The target is the CRISPR-associated endoribonuclease Cas2: MAQGRKRYLVAYDIRDSKRLRKVHKTMLGYGWSMQYSVFICDLDVMELIAMKTELAEIIHHAEDSIAMIDIGDPSQRGSGCFQFMGAAIPLPTSGPVIL

The starting design is a minibinder of 85 residues: MPKPPPFIEFFETLEEIYENGGNDEKLDKKLMKRGKKIAKKPTKKQLGMIIAVLRVLEKYGVDEKQEKLIKKIRKELEKQYEKMN

The binder lays two helices across the target's largely hydrophobic strands. On helix 1, Phe7, Ile8, Phe11, Leu14 and Tyr18 cover a surface that includes target Ala67, Ile69, Phe82 and Phe84. On helix 3, Met49, Val53, Val56 and Leu57 pack around target Leu9, Met34, Val38 and Ile40, while binder Tyr60 reaches target Ile71.

All structures here are predictions, and designs are ranked by a computational score, not by experiment.

## Tyr60 to asparagine

Binder Tyr60, at the end of helix 3, packed on target Ile71 and made a backbone hydrogen bond to target Arg77. Changing it to asparagine ranked far worse than the start.

Asparagine kept both contacts, although binder Glu15 lost its packing on target Ser79 and binder Glu19 its hydrogen bond to that serine. A small polar amide probably covers this hydrophobic spot less well than a ring.

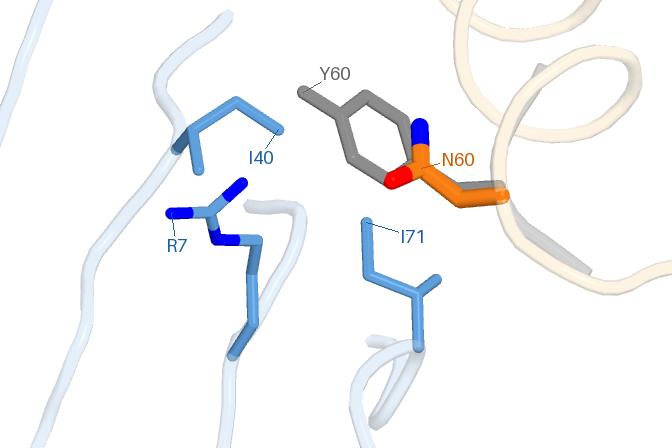
Binder position 60 with target Arg7, Ile40 and Ile71; in all close-ups the old side chain is gray, the new one orange and target residues blue. Each close-up shows one of several predicted models, with close polar atoms joined by dashes; some don't hold up in repeat predictions, and the text doesn't count them.

## Phe11 to isoleucine

In helix 1, binder Phe11 rested on target Ala67, Ile69 and Phe84. Isoleucine in its place ranked far worse.

The new residue touched target Phe82 and Phe84 but left Ala67 and Ile69, and binder Phe7 lost three of its partners. Isoleucine is hydrophobic too, but its short, branched shape seems unable to reach where the flat ring did.

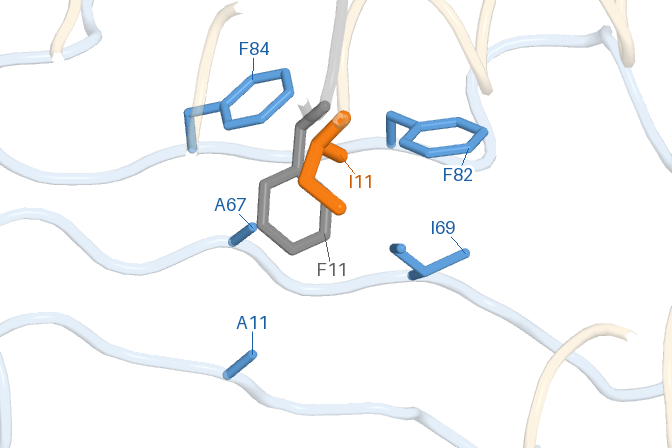
Binder position 11 with target Ala11, Ala67, Ile69, Phe82 and Phe84.

## Lys45 to arginine

Binder Lys45, in helix 3, had no steady contact with the target. Swapping it for arginine ranked worse.

Arginine only grazed target Leu20, Gln35 and Ser37, while binder Met49 picked up target Ser37. These contacts do not explain the drop.

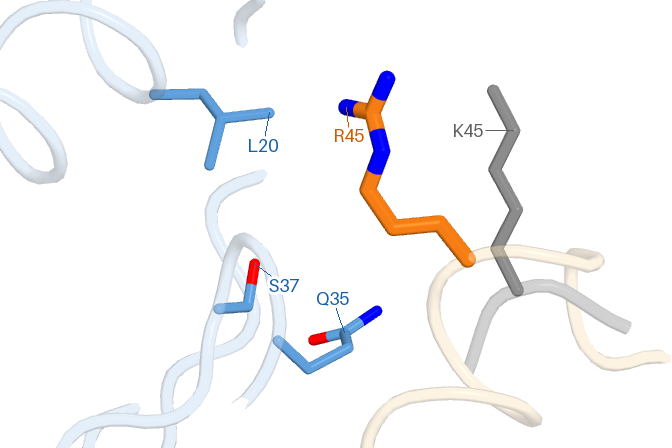
Binder position 45 with target Leu20, Gln35 and Ser37.

## Phe11 to methionine

Methionine replaced the binder's Phe11 ring over target Ala67, Ile69 and Phe84. The design ranked worse.

All three contacts survived, but binder Phe7 left target Ile66, and the Glu15 packing and Glu19 hydrogen bond to target Ser79 disappeared. Methionine's reach may explain why it cost less than isoleucine, though a flexible chain probably fills the site less fully than a ring.

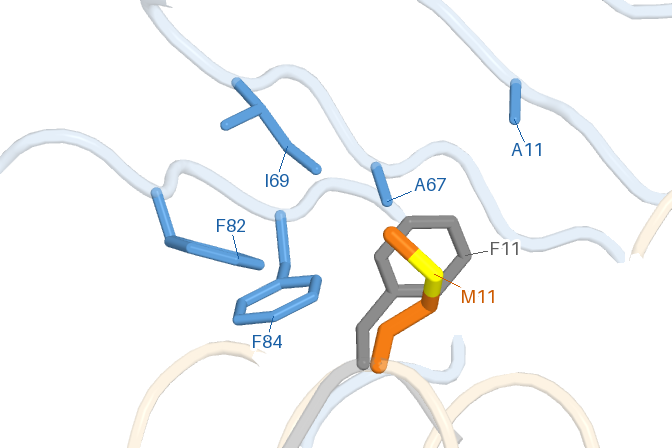
Phenylalanine and methionine at binder position 11, with target Ala11, Ala67, Ile69, Phe82 and Phe84.

## Met49 to isoleucine

Binder Met49, in helix 3, packed on target Val38. With isoleucine there, the design ranked better and became the running best.

Ile49 packed on both Ser37 and Val38 of the target, although binder Phe7 and Glu15 shed some contacts. A compact, less flexible side chain may fit this spot more neatly, and it has less freedom to lose on burial.

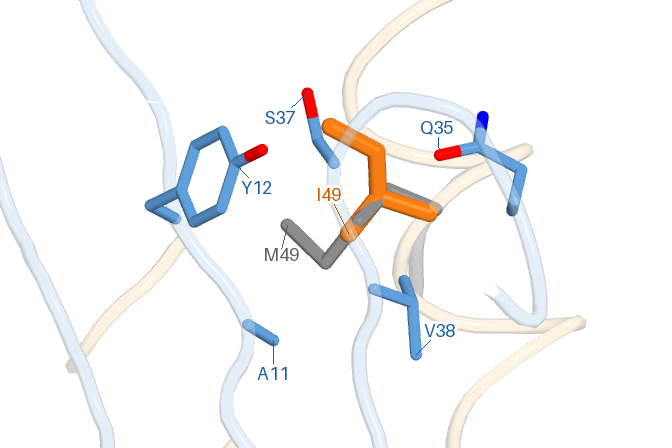
Binder position 49 with target Ala11, Tyr12, Gln35, Ser37 and Val38.

## Gln46 to arginine

In the new best design, binder Gln46 on helix 3 packed against target Asp13 and hydrogen-bonded to it. Arginine ranked about the same and was not kept.

It formed a salt bridge with target Asp13 but also came close to the positively charged target Arg15. Attraction and repulsion may have roughly canceled.

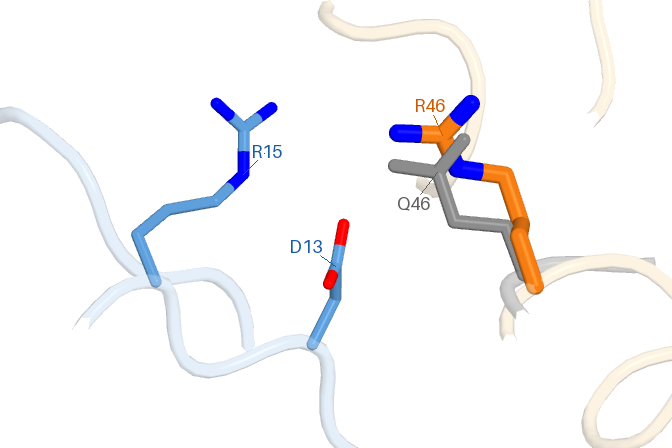
Binder position 46 with target Asp13 and Arg15.

## Ile49 to lysine

Binder Ile49, seated on target Ser37 and Val38, was changed to lysine. This ranked far worse.

The prediction gave no confident pose, so there are no new contacts to interpret. One plausible cause is the cost of burying a charge where a hydrophobic side chain had packed.

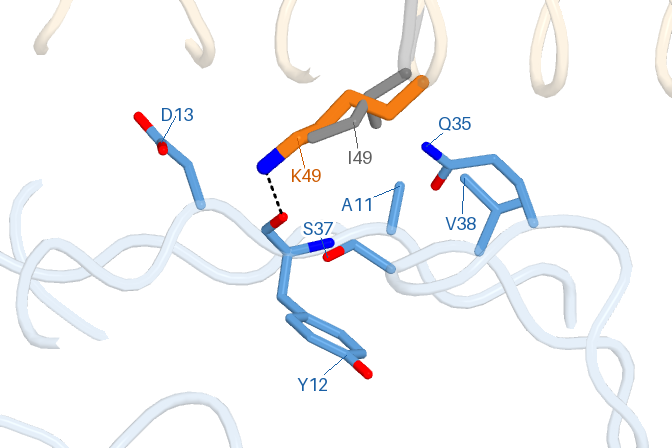
Binder position 49 with target Ala11, Tyr12, Asp13, Gln35, Ser37 and Val38.

## Gln46 to lysine

Lysine took the place of binder Gln46, the hydrogen-bond partner of target Asp13. The variant ranked worse.

Lys46 packed on target Asp13 and made a salt bridge with it, again near target Arg15, while binder Glu12 gained contact with target Phe84. Lysine may offset the repulsion less well than arginine, which offers more ways to hydrogen-bond. Neither positive charge improved on the neutral amide.

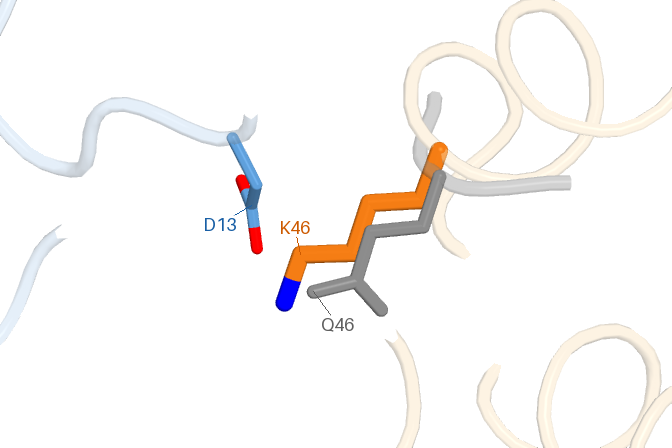
Binder position 46 with target Asp13.

## Ile49 to glutamine

Binder Ile49, with its packing on target Ser37 and Val38, was exchanged for glutamine. The result ranked far worse.

Glutamine hydrogen-bonded to the backbone of target Tyr12 and Ser37 and packed on target Gln35 and Val38. Helix 1 gained some packing, but binder Gln46 lost its hydrogen bond to target Asp13. A buried amide gives up its bonds to water, and the new ones probably did not repay that cost.

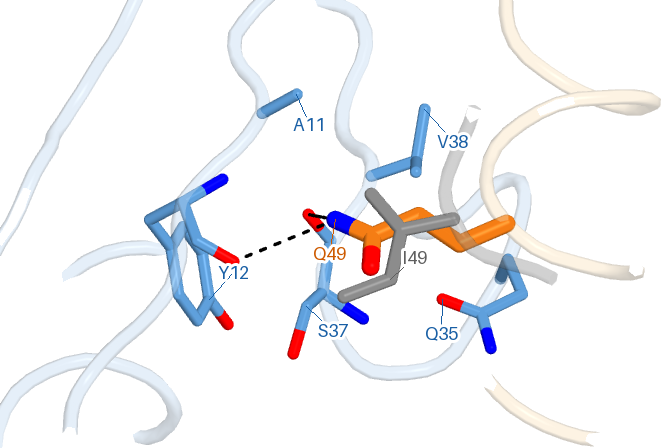
Isoleucine and glutamine at binder position 49, with target Ala11, Tyr12, Gln35, Ser37 and Val38.

## Tyr18 to alanine

From helix 1, binder Tyr18 lay against target Ile69, Arg77, Cys81 and Phe82. Trimming it to alanine ranked far worse.

Alanine barely reached target Arg77, Gly78 and Phe82. Removing the ring likely left a gap, which a new contact between binder Glu12 and target Phe84 did not make up for.

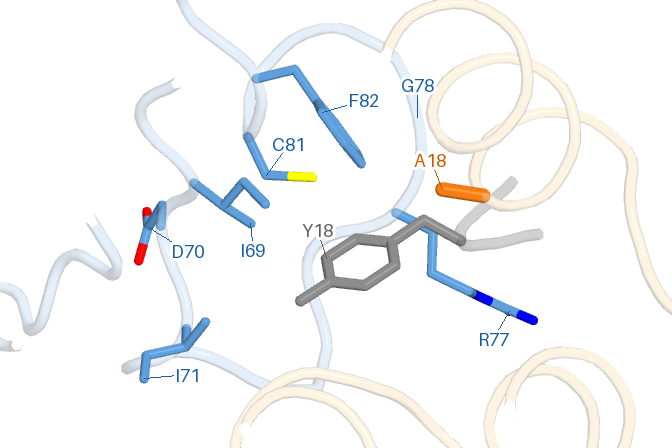
Binder position 18 with target Ile69, Asp70, Ile71, Arg77, Gly78, Cys81 and Phe82.

## Tyr60 to phenylalanine

Binder Tyr60 packed on target Ile71 in the running best. Phenylalanine, which lacks only the hydroxyl, ranked about the same, so tyrosine stayed.

The ring now packed on target Ile40 instead. Taken with the asparagine result, this suggests that the ring matters more here than the hydroxyl.

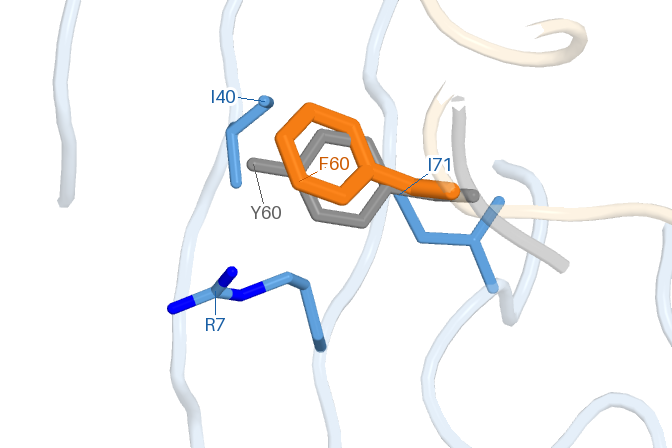
Tyrosine and phenylalanine at binder position 60, with target Arg7, Ile40 and Ile71.

## Tyr18 to arginine

Arginine replaced binder Tyr18 amid target Ile69, Arg77, Cys81 and Phe82. It ranked worse.

Arg18 still packed on target Phe82 and hydrogen-bonded to the backbone of target Asp70, but put its charge near target Arg77. Its long chain probably preserves some packing that alanine could not, while repulsion and the missing ring leave it behind tyrosine.

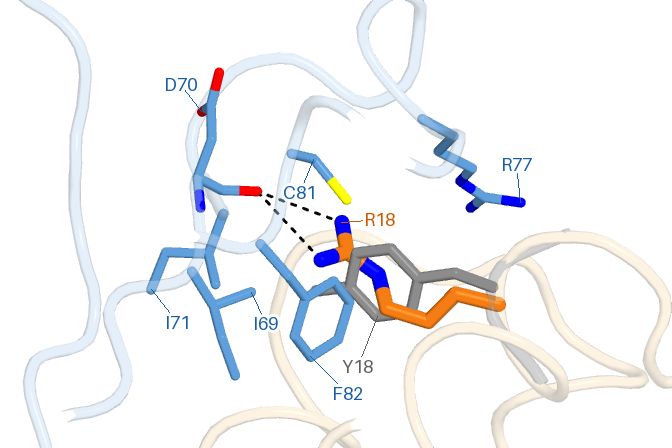
Binder position 18 with target Ile69, Asp70, Ile71, Arg77, Cys81 and Phe82.

## Pro42 to leucine

Binder Pro42 sat in the loop before helix 3, without steady target contact. Leucine ranked better, giving a new running best.

Leu42 made no steady contact either, but binder Phe11 gained packing on target Ala11, and binder Tyr60 on target Ile40. Proline restricts the backbone, so replacing it may have let the helices settle differently.

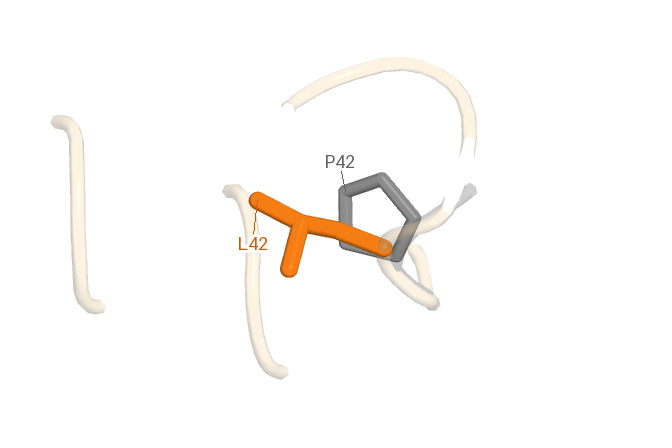
Binder position 42, with no target residue close enough to draw.

## Val56 to lysine

Binder Val56, in helix 3, sat on target Leu9, Met34 and Ile40. Substituting lysine ranked worse.

Lysine touched the same residues, but binder Tyr18 lost target Ile69 and binder Tyr60 lost target Ile40. A long, charged side chain probably suits this hydrophobic patch poorly and disturbs the packing around it.

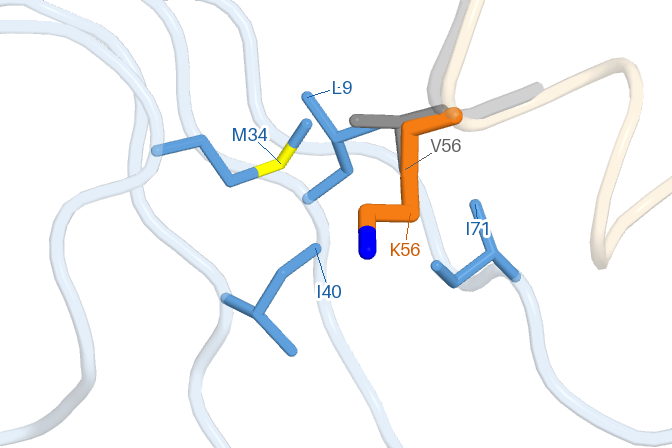
Binder position 56 with target Leu9, Met34, Ile40 and Ile71.

## Lys45 to arginine in a different background

With Leu42 and Ile49 in the binder, its Lys45 lightly brushed target Ile14 and Leu20. Arginine now ranked about the same and was not kept.

This time it formed a salt bridge with target Asp13, which may have offset whatever it cost earlier. The same edit can rank differently as its surroundings change.

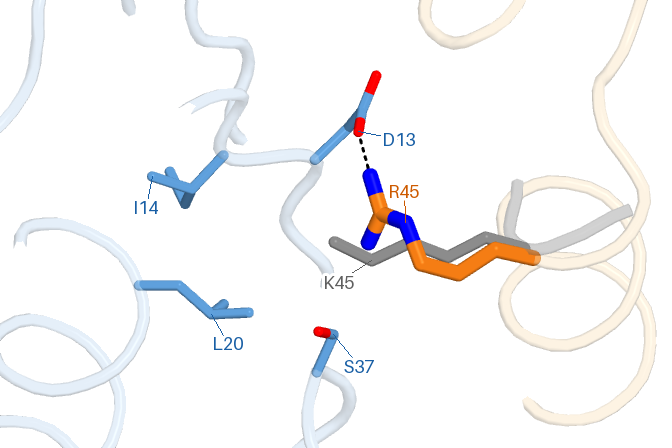
Binder position 45 with target Asp13, Ile14, Leu20 and Ser37.

## Pro2 to tryptophan

Pro2, in the binder's N-terminal loop, had no steady target contact. Tryptophan ranked about the same, leaving the best unchanged.

It found no steady partner either. A large hydrophobic side chain presumably adds little unless it is held against a surface.

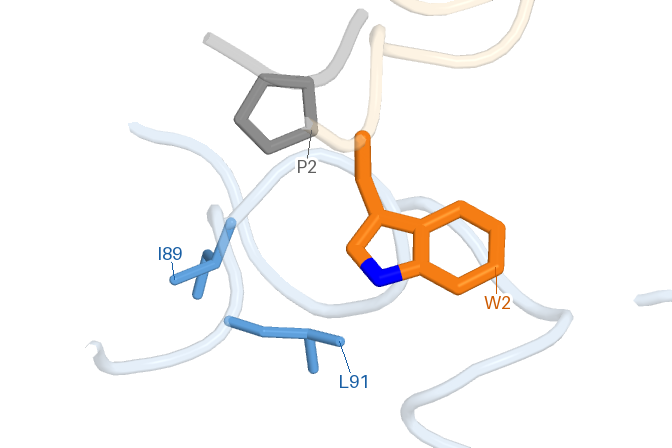
Binder position 2 with target Ile89 and Leu91.

## Asp63 to phenylalanine

Binder Asp63, in the loop after helix 3, made no steady contact with the target. Phenylalanine ranked better and was kept.

Phe63 barely touched target Phe82, but its neighbors changed partners. Binder Tyr60 gained packing and a hydrogen bond with target Arg7, and binder Val62 packed on target Ile71. Meanwhile, binder Phe11 left target Ala11, binder Tyr18 left target Ile69, and binder Gly61 lost its backbone hydrogen bond to target Arg77. The benefit may come from a repositioned loop more than from the ring's own contact.

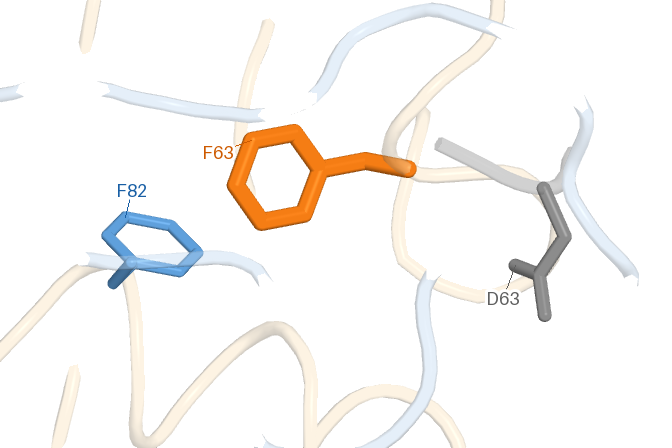
Binder position 63 with target Phe82, the old binder laid onto the new pose.

## What the target wants

The best design overall carries Leu42, Ile49 and Phe63, has a confident predicted interface and ranked far better than the start: MPKPPPFIEFFETLEEIYENGGNDEKLDKKLMKRGKKIAKKLTKKQLGIIIAVLRVLEKYGVFEKQEKLIKKIRKELEKQYEKMN

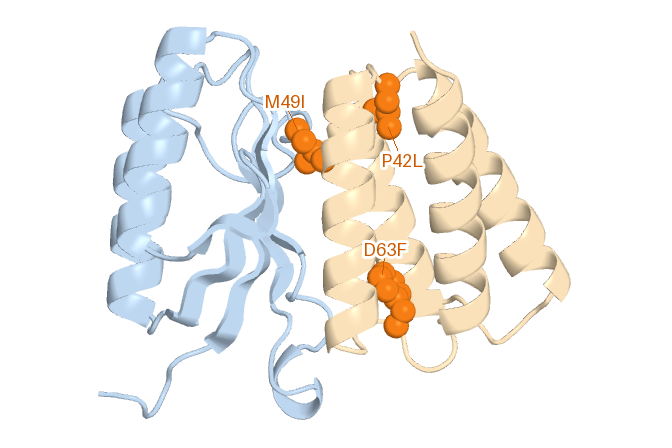
The final complex, with the target pale blue, the binder pale orange and side chains that differ from the start as orange spheres.

The predictions favor two helices presenting well-fitted hydrophobic side chains to the target's strands. On binder helix 1, phenylalanine at 11 and tyrosine at 18 outranked every replacement tried. Binder Phe7, Ile8 and Leu14 extend that face, though they were not varied.

On binder helix 3, the rankings favor isoleucine at 49, valine at 56 and an aromatic ring at 60, with the unvaried Val53 and Leu57 packing alongside. Neutral glutamine is enough at 46, where it meets target Asp13 without bringing a charge toward target Arg15. In the flanking binder loops, leucine at 42 and phenylalanine at 63 are favored, apparently through indirect effects.

The changes to avoid are replacing the interface rings with non-aromatic side chains, putting polar or charged groups at binder position 49 or lysine at 56, and bringing a positive charge up to target Arg77. An added hydrogen bond or salt bridge was no guarantee of a better rank, especially when it came at the expense of hydrophobic packing.